The target is acyl-coenzyme A thioesterase 13 from Lampyridae, the fireflies; the sequence shown may be one domain of it.

Target sequence: MLSLYRVFKRCMGTNEIRNFLKNSAVGFDKVLQKVNIIEAEKGICVAELLIEEEHTNPMRGLHGGLMATIVDSLTSYALFTHEKVQGIPSVSVDLNMTYTKSVGIGEVIQIKAETIKAGYTLGFAECTITNKTSGEVLAKGTHTKYIFRADR

Starting binder sequence: MSEFERILEELKKAKEEAEEIVKSNPNPSLDERLLYFGLRVLVSALEVMEAEDGGKSVSEEELEILRSALEKAQKVLKSGFKGISPRFLFER

Predicted complex (target, then binder):
């Protein structure tokens, strides 16, 4: 069978996700340009971000909208690396966020996105954002995506 | 220039053509968006292969897959999205 899945299966990992993020940080997604992908493979994406003024809300805490954008994109990257998805595009069906704490400028957050299930039509992923130093949870999110499979 | 590098250069050209189509239309069709997105993903992955070893680890079977993808992408563009679906980029 001559399909791109054979190529993507061996090459959709950390470096490919880093390059994809670099090339995709245009328009609204520019807010993610300083996210540092630590690992992206096998349905998991781990990243870090140093919080700077550009990431803050008017009260100078980490912007809740940015946390949602991070969850949206990094759960998508986690799905991209899952063996059953391997670079197939998807769109959001549901994105849910629960915020429990914020951080300020100069702190580092850790982002861990994980595929819960990669079905044929729907992918389910979750993400936890923590303060890297304290380990405290800042937010948790879930993301359901519709996967654009070829004719099936 | 190797065959891998030639294919990658042609895929970049197809991506740029798809990009212009999407950016010149304030409401691009789903097929136009999917071709552009799929070529972005493919080119981004192949760029890593090129940087690592110039594509030397790419097998002849993989080269045939890439040749076919390039031909299909060019066909979609030349037909004005009236032929094969850009979803060939996402076949298993």
């Amino acid at each position: 069978m001559l399909s791109l899945y054979r190529v993507f299966k061996r090459c959709m990992g950390t470096n490919e996700i880093r390059n994809f993020l670099k090339n995709s940080a245009v328009g609204f997604d520019k807010v993610l340009q300083k996210v540092n992908i630590i690992e992206a493979e096998k349905g998991i994406c781990v990243a870090e971000l140093l919080i700077e003024e550009e990431h803050t809300n008017p009260m100078r805490g980490l912007h809740g909208g940015l946390m949602a954008t991070i969850v949206d994109s990094l759960t998508s990257y986690a799905l991209f690396t899952h063996e059953k998805v391997q670079g197939i595009p998807s769109v959001s069906v549901d994105l849910n966020m629960t915020y429990t704490k914020s951080v300020g400028i100069g702190e580092v957050i850790q982002i861990k996105a994980e595929t819960i299930k990669a079905g044929y039509t729907l992918g389910f992923a979750e993400c936890t954002i923590t303060n890297k130093t304290s380990g405290e949870v800042l937010a948790k999110g879930t993301h359901t995506k519709y996967i654009f499979r070829a004719d099936r | 220039m190797s065959e891998f590098e030639r294919i990658l250069e042609e895929l970049k050209k197809a991506k740029e053509e798809a990009e212009e189509i999407v950016k010149s239309n304030p409401n691009p069709s789903l097929d136009e968006r999917l071709l552009y997105f799929g070529l972005r993903v493919l080119v981004s992955a192949l760029e890593v292969m090129e940087a690592e070893d110039g594509g030397k680890s790419v097998s002849e079977e993989e080269l045939e897959i890439l040749r076919s993808a390039l031909e299909k992408a060019q066909k979609v563009l030349k037909s004005g999205f009236k032929g094969i679906s850009p979803r060939f980029l996402f076949e298993r």

Everything reported here, structures and binding outcomes alike, was computed rather than measured at the bench.

## Round 1: Met49Glu + Arg92Tyr

Binding after Met49Glu + Arg92Tyr was predicted to be about the same, so the starting design remained the running best. On binder helix 2, Met49 had packed against target Cys11. Glu49 kept that contact and added a salt bridge to target Arg10, but also brought its negative charge near target Glu16. These opposing charge effects may have roughly cancelled. At the binder's C-terminal end, Tyr92 kept the backbone hydrogen bond to target Ser3 and the packing on target Tyr5, while removing a positive charge that had sat near target Arg149.

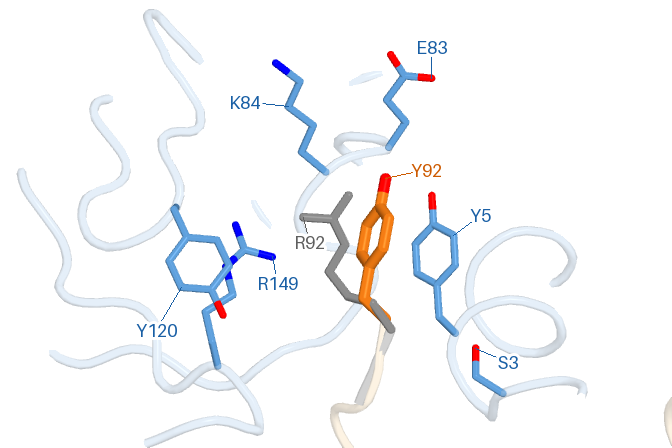
Close-up of Arg92Tyr, with the old side chain in gray, the new one in orange and target residues, including Ser3, Tyr5 and Arg149, in blue. Dashes in these pictures mark polar contacts in a single prediction; the text goes by what most predictions agree on, which may be fewer bonds.

## Round 2: Glu47Pro + Phe90His

Once Glu47Pro + Phe90His was made, the binder was predicted to grip the target more loosely than the running best did, and neither replacement was kept. Glu47, on helix 2, had hydrogen-bonded to target Asn19 and Asn23; Pro47 made no steady contact. Phe90, on helix 4, had packed on target Ile88 and Pro89, whereas His90 only grazed target Ser92. The whole modelled pose also shifted, so the loss cannot be assigned to one position. A likely contributor is that proline's side chain has no polar group to replace glutamate's.

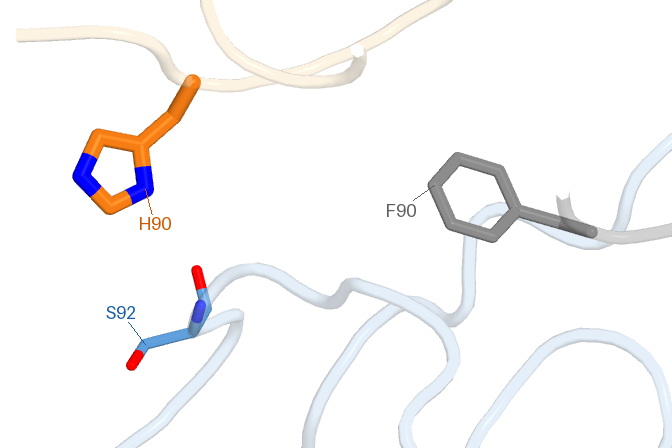
Close-up of Phe90His near target Ser92, with the old binder laid onto the new pose.

## Round 3: Glu91Met

Against the target, the Glu91Met variant was predicted to perform on par with the running best, which stayed unchanged. Residue 91 lies in the binder's C-terminal loop, where Glu91 had packed on target Ala150. Met91 kept that packing, and its backbone gained a hydrogen bond to target Ser3. The shared contact with Ala150 may explain why losing the negative charge mattered little.

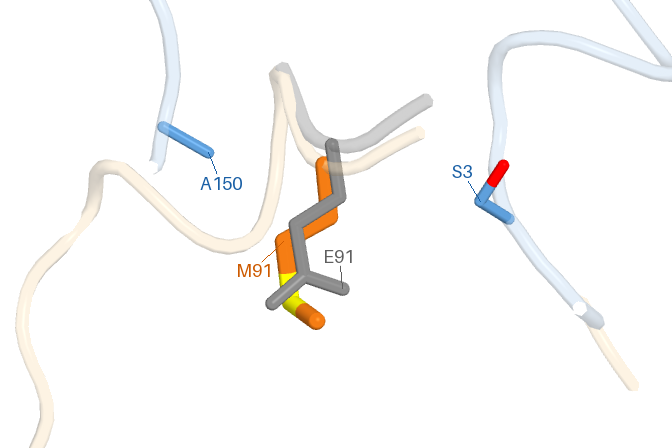
Close-up of Glu91Met beside target Ser3 and Ala150.

## Round 4: Ala45Asn

Ala45Asn yielded a binder that, compared to the running best, was predicted to grip the target more firmly; it became the new running best. Ala45, on helix 2, had only skimmed target Phe8, Cys11 and Glu16. The larger Asn45 packed properly on Phe8. Nearby, binder Ser44 exchanged its hydrogen bond to target Asn23 for ones to target Asn19 and the backbone of target Phe20. Asparagine's polar side chain may suit a spot that borders both an aromatic ring and an acidic residue.

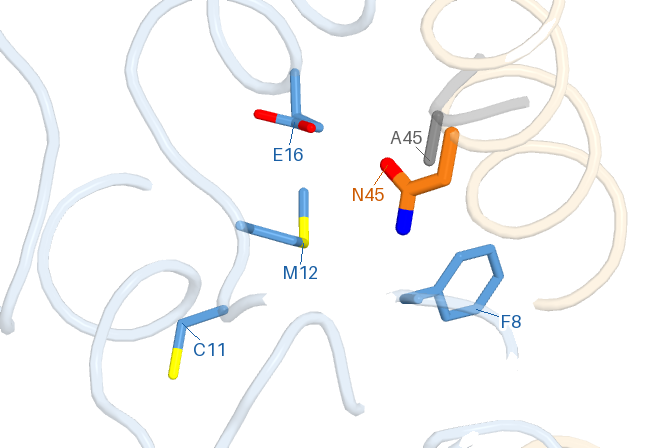
Close-up of Ala45Asn with target Phe8, Cys11, Met12 and Glu16.

## Round 5: Asn45Leu

Binding after Asn45Leu was predicted to be far weaker, so Asn45 stayed. Leu45 still packed on target Phe8 and also reached target Cys11 and Glu16. More contact therefore did not mean better predicted binding. The two side chains are similar in size but not in polarity, which suggests that a purely greasy group fits poorly here, next to the charge of Glu16.

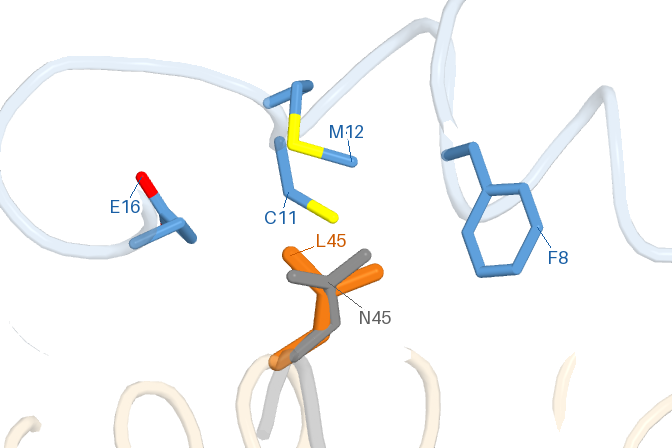
Close-up of Asn45Leu with target Phe8, Cys11, Met12 and Glu16.

## Round 6: Val41Ile + Val48Thr

Once Val41Ile + Val48Thr was made, the binder was predicted to grip the target far more loosely than the running best did, and both replacements were dropped. In the running best, these helix 2 residues lay against the target: Val41 on Phe20, and Val48 on Asn15, Glu16 and Asn19. The model of the variant was too uncertain for its new contacts to be read, so the contacts cannot explain the result or separate the two replacements.

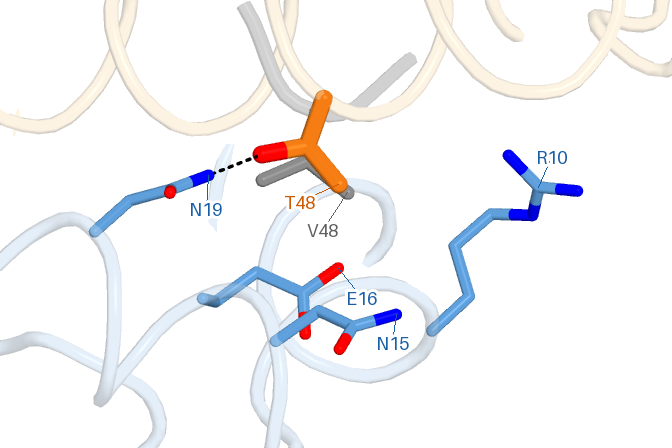
Close-up of Val48Thr near target Arg10, Asn15, Glu16 and Asn19.

## Round 7: Leu11Phe + Tyr36Trp

Against the target, the Leu11Phe + Tyr36Trp variant was predicted to perform better than the running best, and both replacements were carried forward. Neither residue 11, on helix 1, nor residue 36, on helix 2, had a steady target contact before or after. The only listed change at the interface was a loss: binder Arg40 no longer packed on target Phe20. The contacts therefore do not explain the gain. Larger aromatic side chains might help the binder's own packing, but that is a guess, and the two were not tested apart.

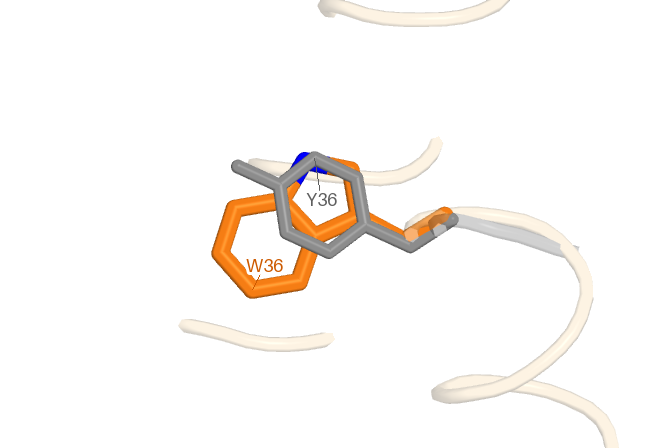
Close-up of Tyr36Trp, with no target residue near enough to be drawn.

## Round 8: Val48Asn + Ile65Val

Val48Asn + Ile65Val yielded a binder that, compared to the running best, was predicted to grip the target far less firmly, so neither was kept. Val48 had packed on target Asn15, Glu16 and Asn19; Asn48 replaced this with a single hydrogen bond to Asn19. On helix 3, the smaller Val65 still packed on target Leu2, Leu4 and Val7, and touched Ser3 too. Binder Glu47 also lost its hydrogen bond to Asn19. Reduced packing at position 48 may have contributed, but the pair was not separated.

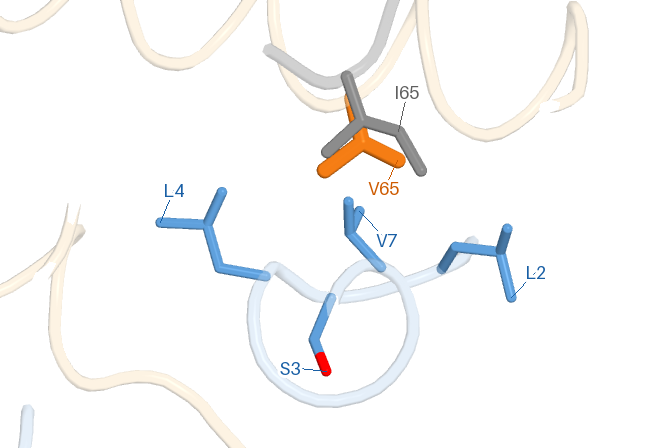
Close-up of Ile65Val against target Leu2, Ser3, Leu4 and Val7.

## Round 9: Val41Phe + Ala69Ile

Binding after Val41Phe + Ala69Ile was predicted to be far weaker, and the running best stood. Phe41 kept the packing of Val41 on target Met12 and Phe20 and extended it to target Phe80 and Gly87. On helix 3, Ile69 packed on target Leu4 just as Ala69 had, although binder Ile65 lost its own contact with Leu4. Both new side chains are bulkier, so crowding is a plausible reason, with the share of each unknown.

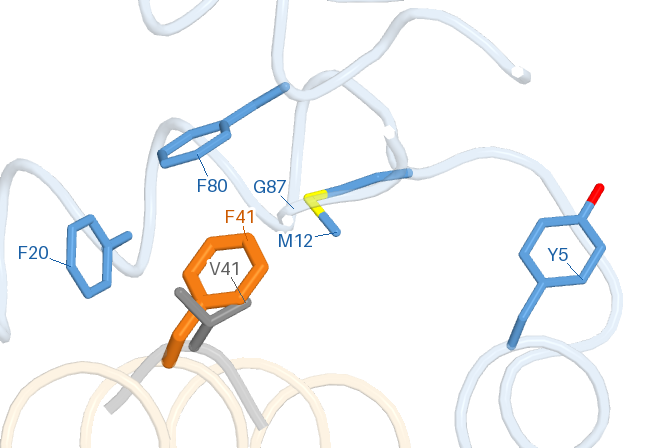
Close-up of Val41Phe with target Tyr5, Met12, Phe20, Phe80 and Gly87.

## Round 10: Phe37Met + Ile84Glu

Once Phe37Met + Ile84Glu was made, the binder was predicted to grip the target more tightly than the running best did, and both replacements were carried forward. Met37, on helix 2, packed on the same target residues as Phe37: Phe20, Phe80 and Pro89. Binder Val41 added packing on Phe80 and Gly87. Residue 84, in a loop, had no steady target contact either way. Methionine's flexibility may let it fit between these rings, but the effect of Ile84Glu was not isolated.

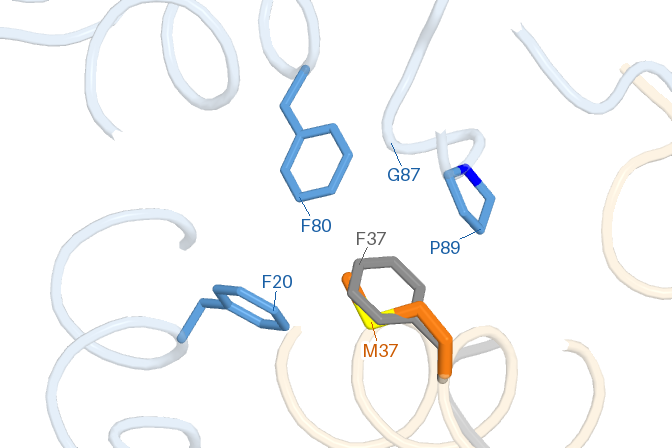
Close-up of Phe37Met with target Phe20, Phe80, Gly87 and Pro89.

## Round 11: Leu34Tyr + Glu47Gln

Against the target, the Leu34Tyr + Glu47Gln variant was predicted to perform far worse than the running best, and neither replacement was kept. Tyr34 still packed on target Phe148, but neighbouring binder Leu30 lost its contact there. Gln47 kept the hydrogen bond to target Asn19 and lost the one to Asn23. Tyrosine's extra bulk may have disturbed its neighbours, though the loss cannot be divided between the two positions.

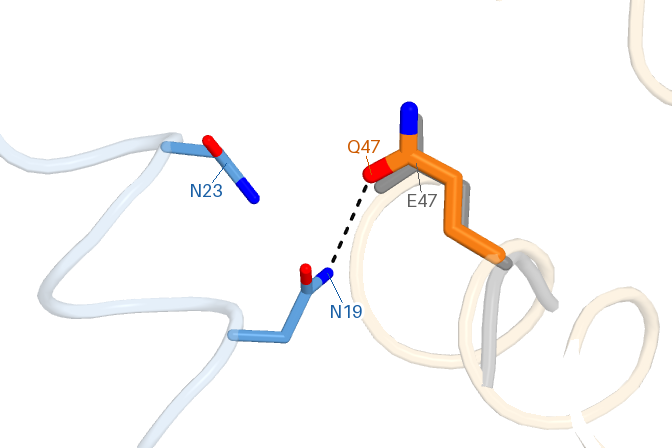
Close-up of Glu47Gln with target Asn19 and Asn23.

## Round 12: Asn45Ala

Asn45Ala yielded a binder that, compared to the running best, was predicted to grip the target far less firmly, so Asn45 stayed. Asn45 had packed on target Phe8 and Met12; Ala45 only brushed Cys11, Met12 and Glu16. Binder Ser44 also lost its side-chain hydrogen bonds to Asn19 and the backbone of Phe20, regaining one to Asn23. Alanine and leucine differ in size but are both nonpolar, so polarity seems to matter at position 45, even though no hydrogen bond from Asn45 was modelled.

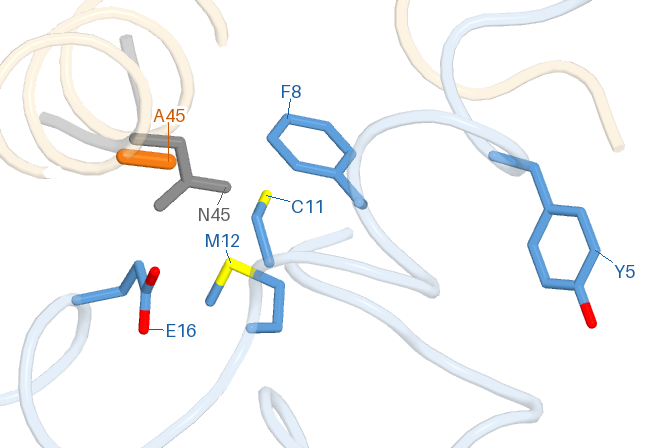
Close-up of Asn45Ala with target Tyr5, Phe8, Cys11, Met12 and Glu16.

## Round 13: Arg87Lys + Arg92Gln

Binding after Arg87Lys + Arg92Gln was predicted to be about the same, and the running best was left as it was. On helix 4, Lys87 kept the packing on target Ala150 and Arg152 and moved its hydrogen bond from the backbone of Arg149 to that of Arg152. Gln92 kept its packing on target Tyr5 and Ile88 but lost a hydrogen bond to the backbone of Gln86. Lysine retains arginine's positive charge, which may help explain the tolerance.

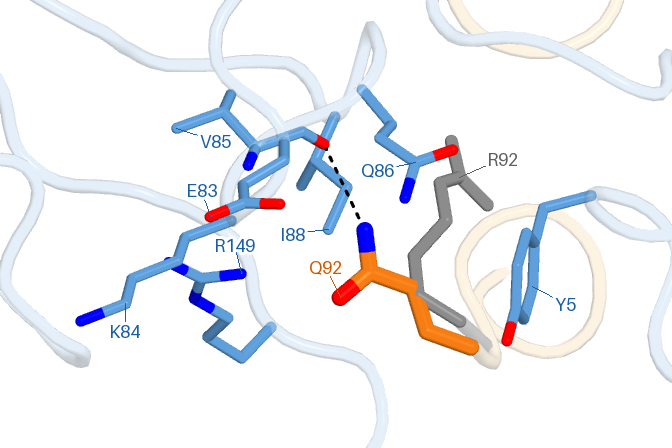
Close-up of Arg92Gln with target residues including Tyr5, Gln86, Ile88 and Arg149.

## Round 14: Leu34Ile + Ala69Lys

Once Leu34Ile + Ala69Lys was made, the binder was predicted to grip the target far more loosely than the running best did, and both were dropped. Ile34 still packed on target Phe148. Lys69 left target Leu4 for Val7, while binder Leu42 lost its contacts with Leu4 and Phe8. Lysine, like the isoleucine tried earlier, is much larger than alanine, so limited room at position 69 is a reasonable but unproven reading.

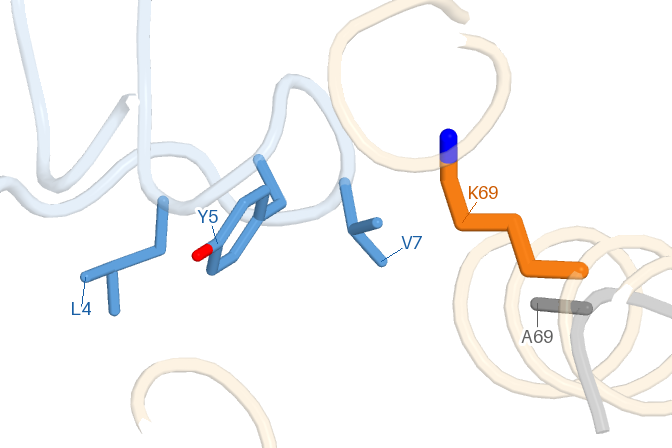
Close-up of Ala69Lys with target Leu4, Tyr5 and Val7.

## Round 15: Glu47Ser + Arg87Lys

Against the target, the Glu47Ser + Arg87Lys variant was predicted to perform worse than the running best, which was kept. Ser47 merely skimmed target Asn19, without Glu47's hydrogen bonds to Asn19 and Asn23. Lys87 again hydrogen-bonded to the backbone of Arg152. Because Arg87Lys had been tolerated alongside Arg92Gln, the shorter Ser47 is the likelier source of the loss, though it was not tested alone.

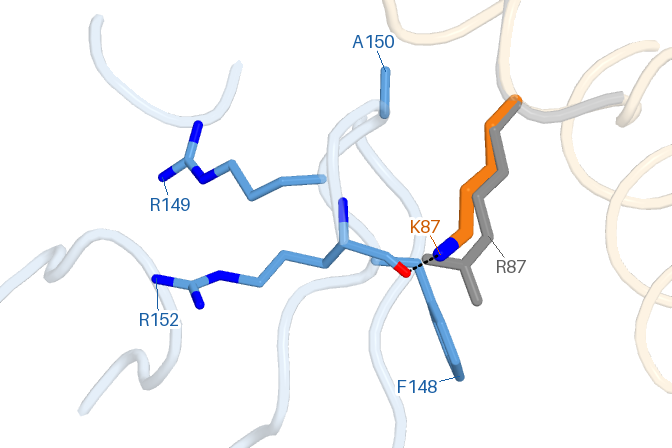
Close-up of Arg87Lys with target Phe148, Arg149, Ala150 and Arg152.

## The final design

The overall best was the design reached in round 10, carrying Leu11Phe, Tyr36Trp, Phe37Met, Ala45Asn and Ile84Glu. It was predicted to bind far more strongly than the starting design.

Final binder sequence: MSEFERILEEFKKAKEEAEEIVKSNPNPSLDERLLWMGLRVLVSNLEVMEAEDGGKSVSEEELEILRSALEKAQKVLKSGFKGESPRFLFER

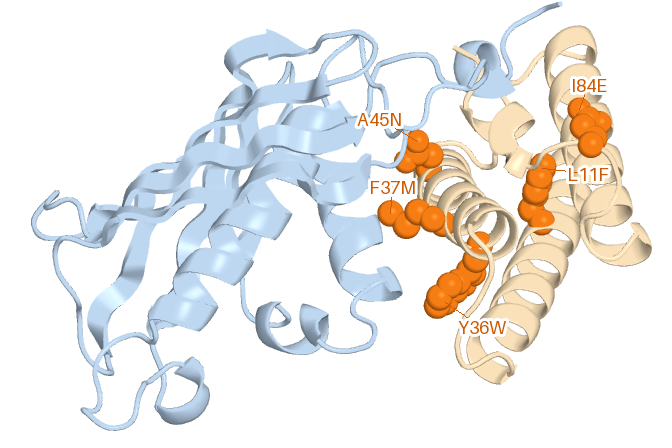
The whole final complex, with the target in pale blue, the binder in pale orange and the side chains that differ from the start as orange spheres.

## What this target wants from a binder

The predictions favor a binder whose helix 2 carries most of the interface. Its clearest lesson is position 45: asparagine was favored over both alanine and leucine, each tested alone, beside target Phe8 and Glu16. Nonpolar side chains are best avoided there.

Around it, the predictions favor keeping Leu34 against target Phe148, a compact Val41 near Phe20, and Val48 beside Asn15, Glu16 and Asn19. Position 47 appears to want glutamate, which can reach both Asn19 and Asn23. On helix 3, small Ala69 suits the space near Leu4. Every replacement tried at these positions came in a losing pair, so these are cautious preferences.

Met37 is a reasonable choice against Phe20, Phe80 and Pro89, but it arrived together with Ile84Glu. Leu11Phe and Tyr36Trp also came as a pair, and show that residues away from the target can accompany a predicted gain.

The binder's C-terminal end looks more forgiving. Glu91Met was neutral alone, and changes at Arg92 were neutral in pairs. The broader caution is that added contact is not enough: Leu45 and Phe41 both touched more of the target, yet their variants were predicted to bind far less well.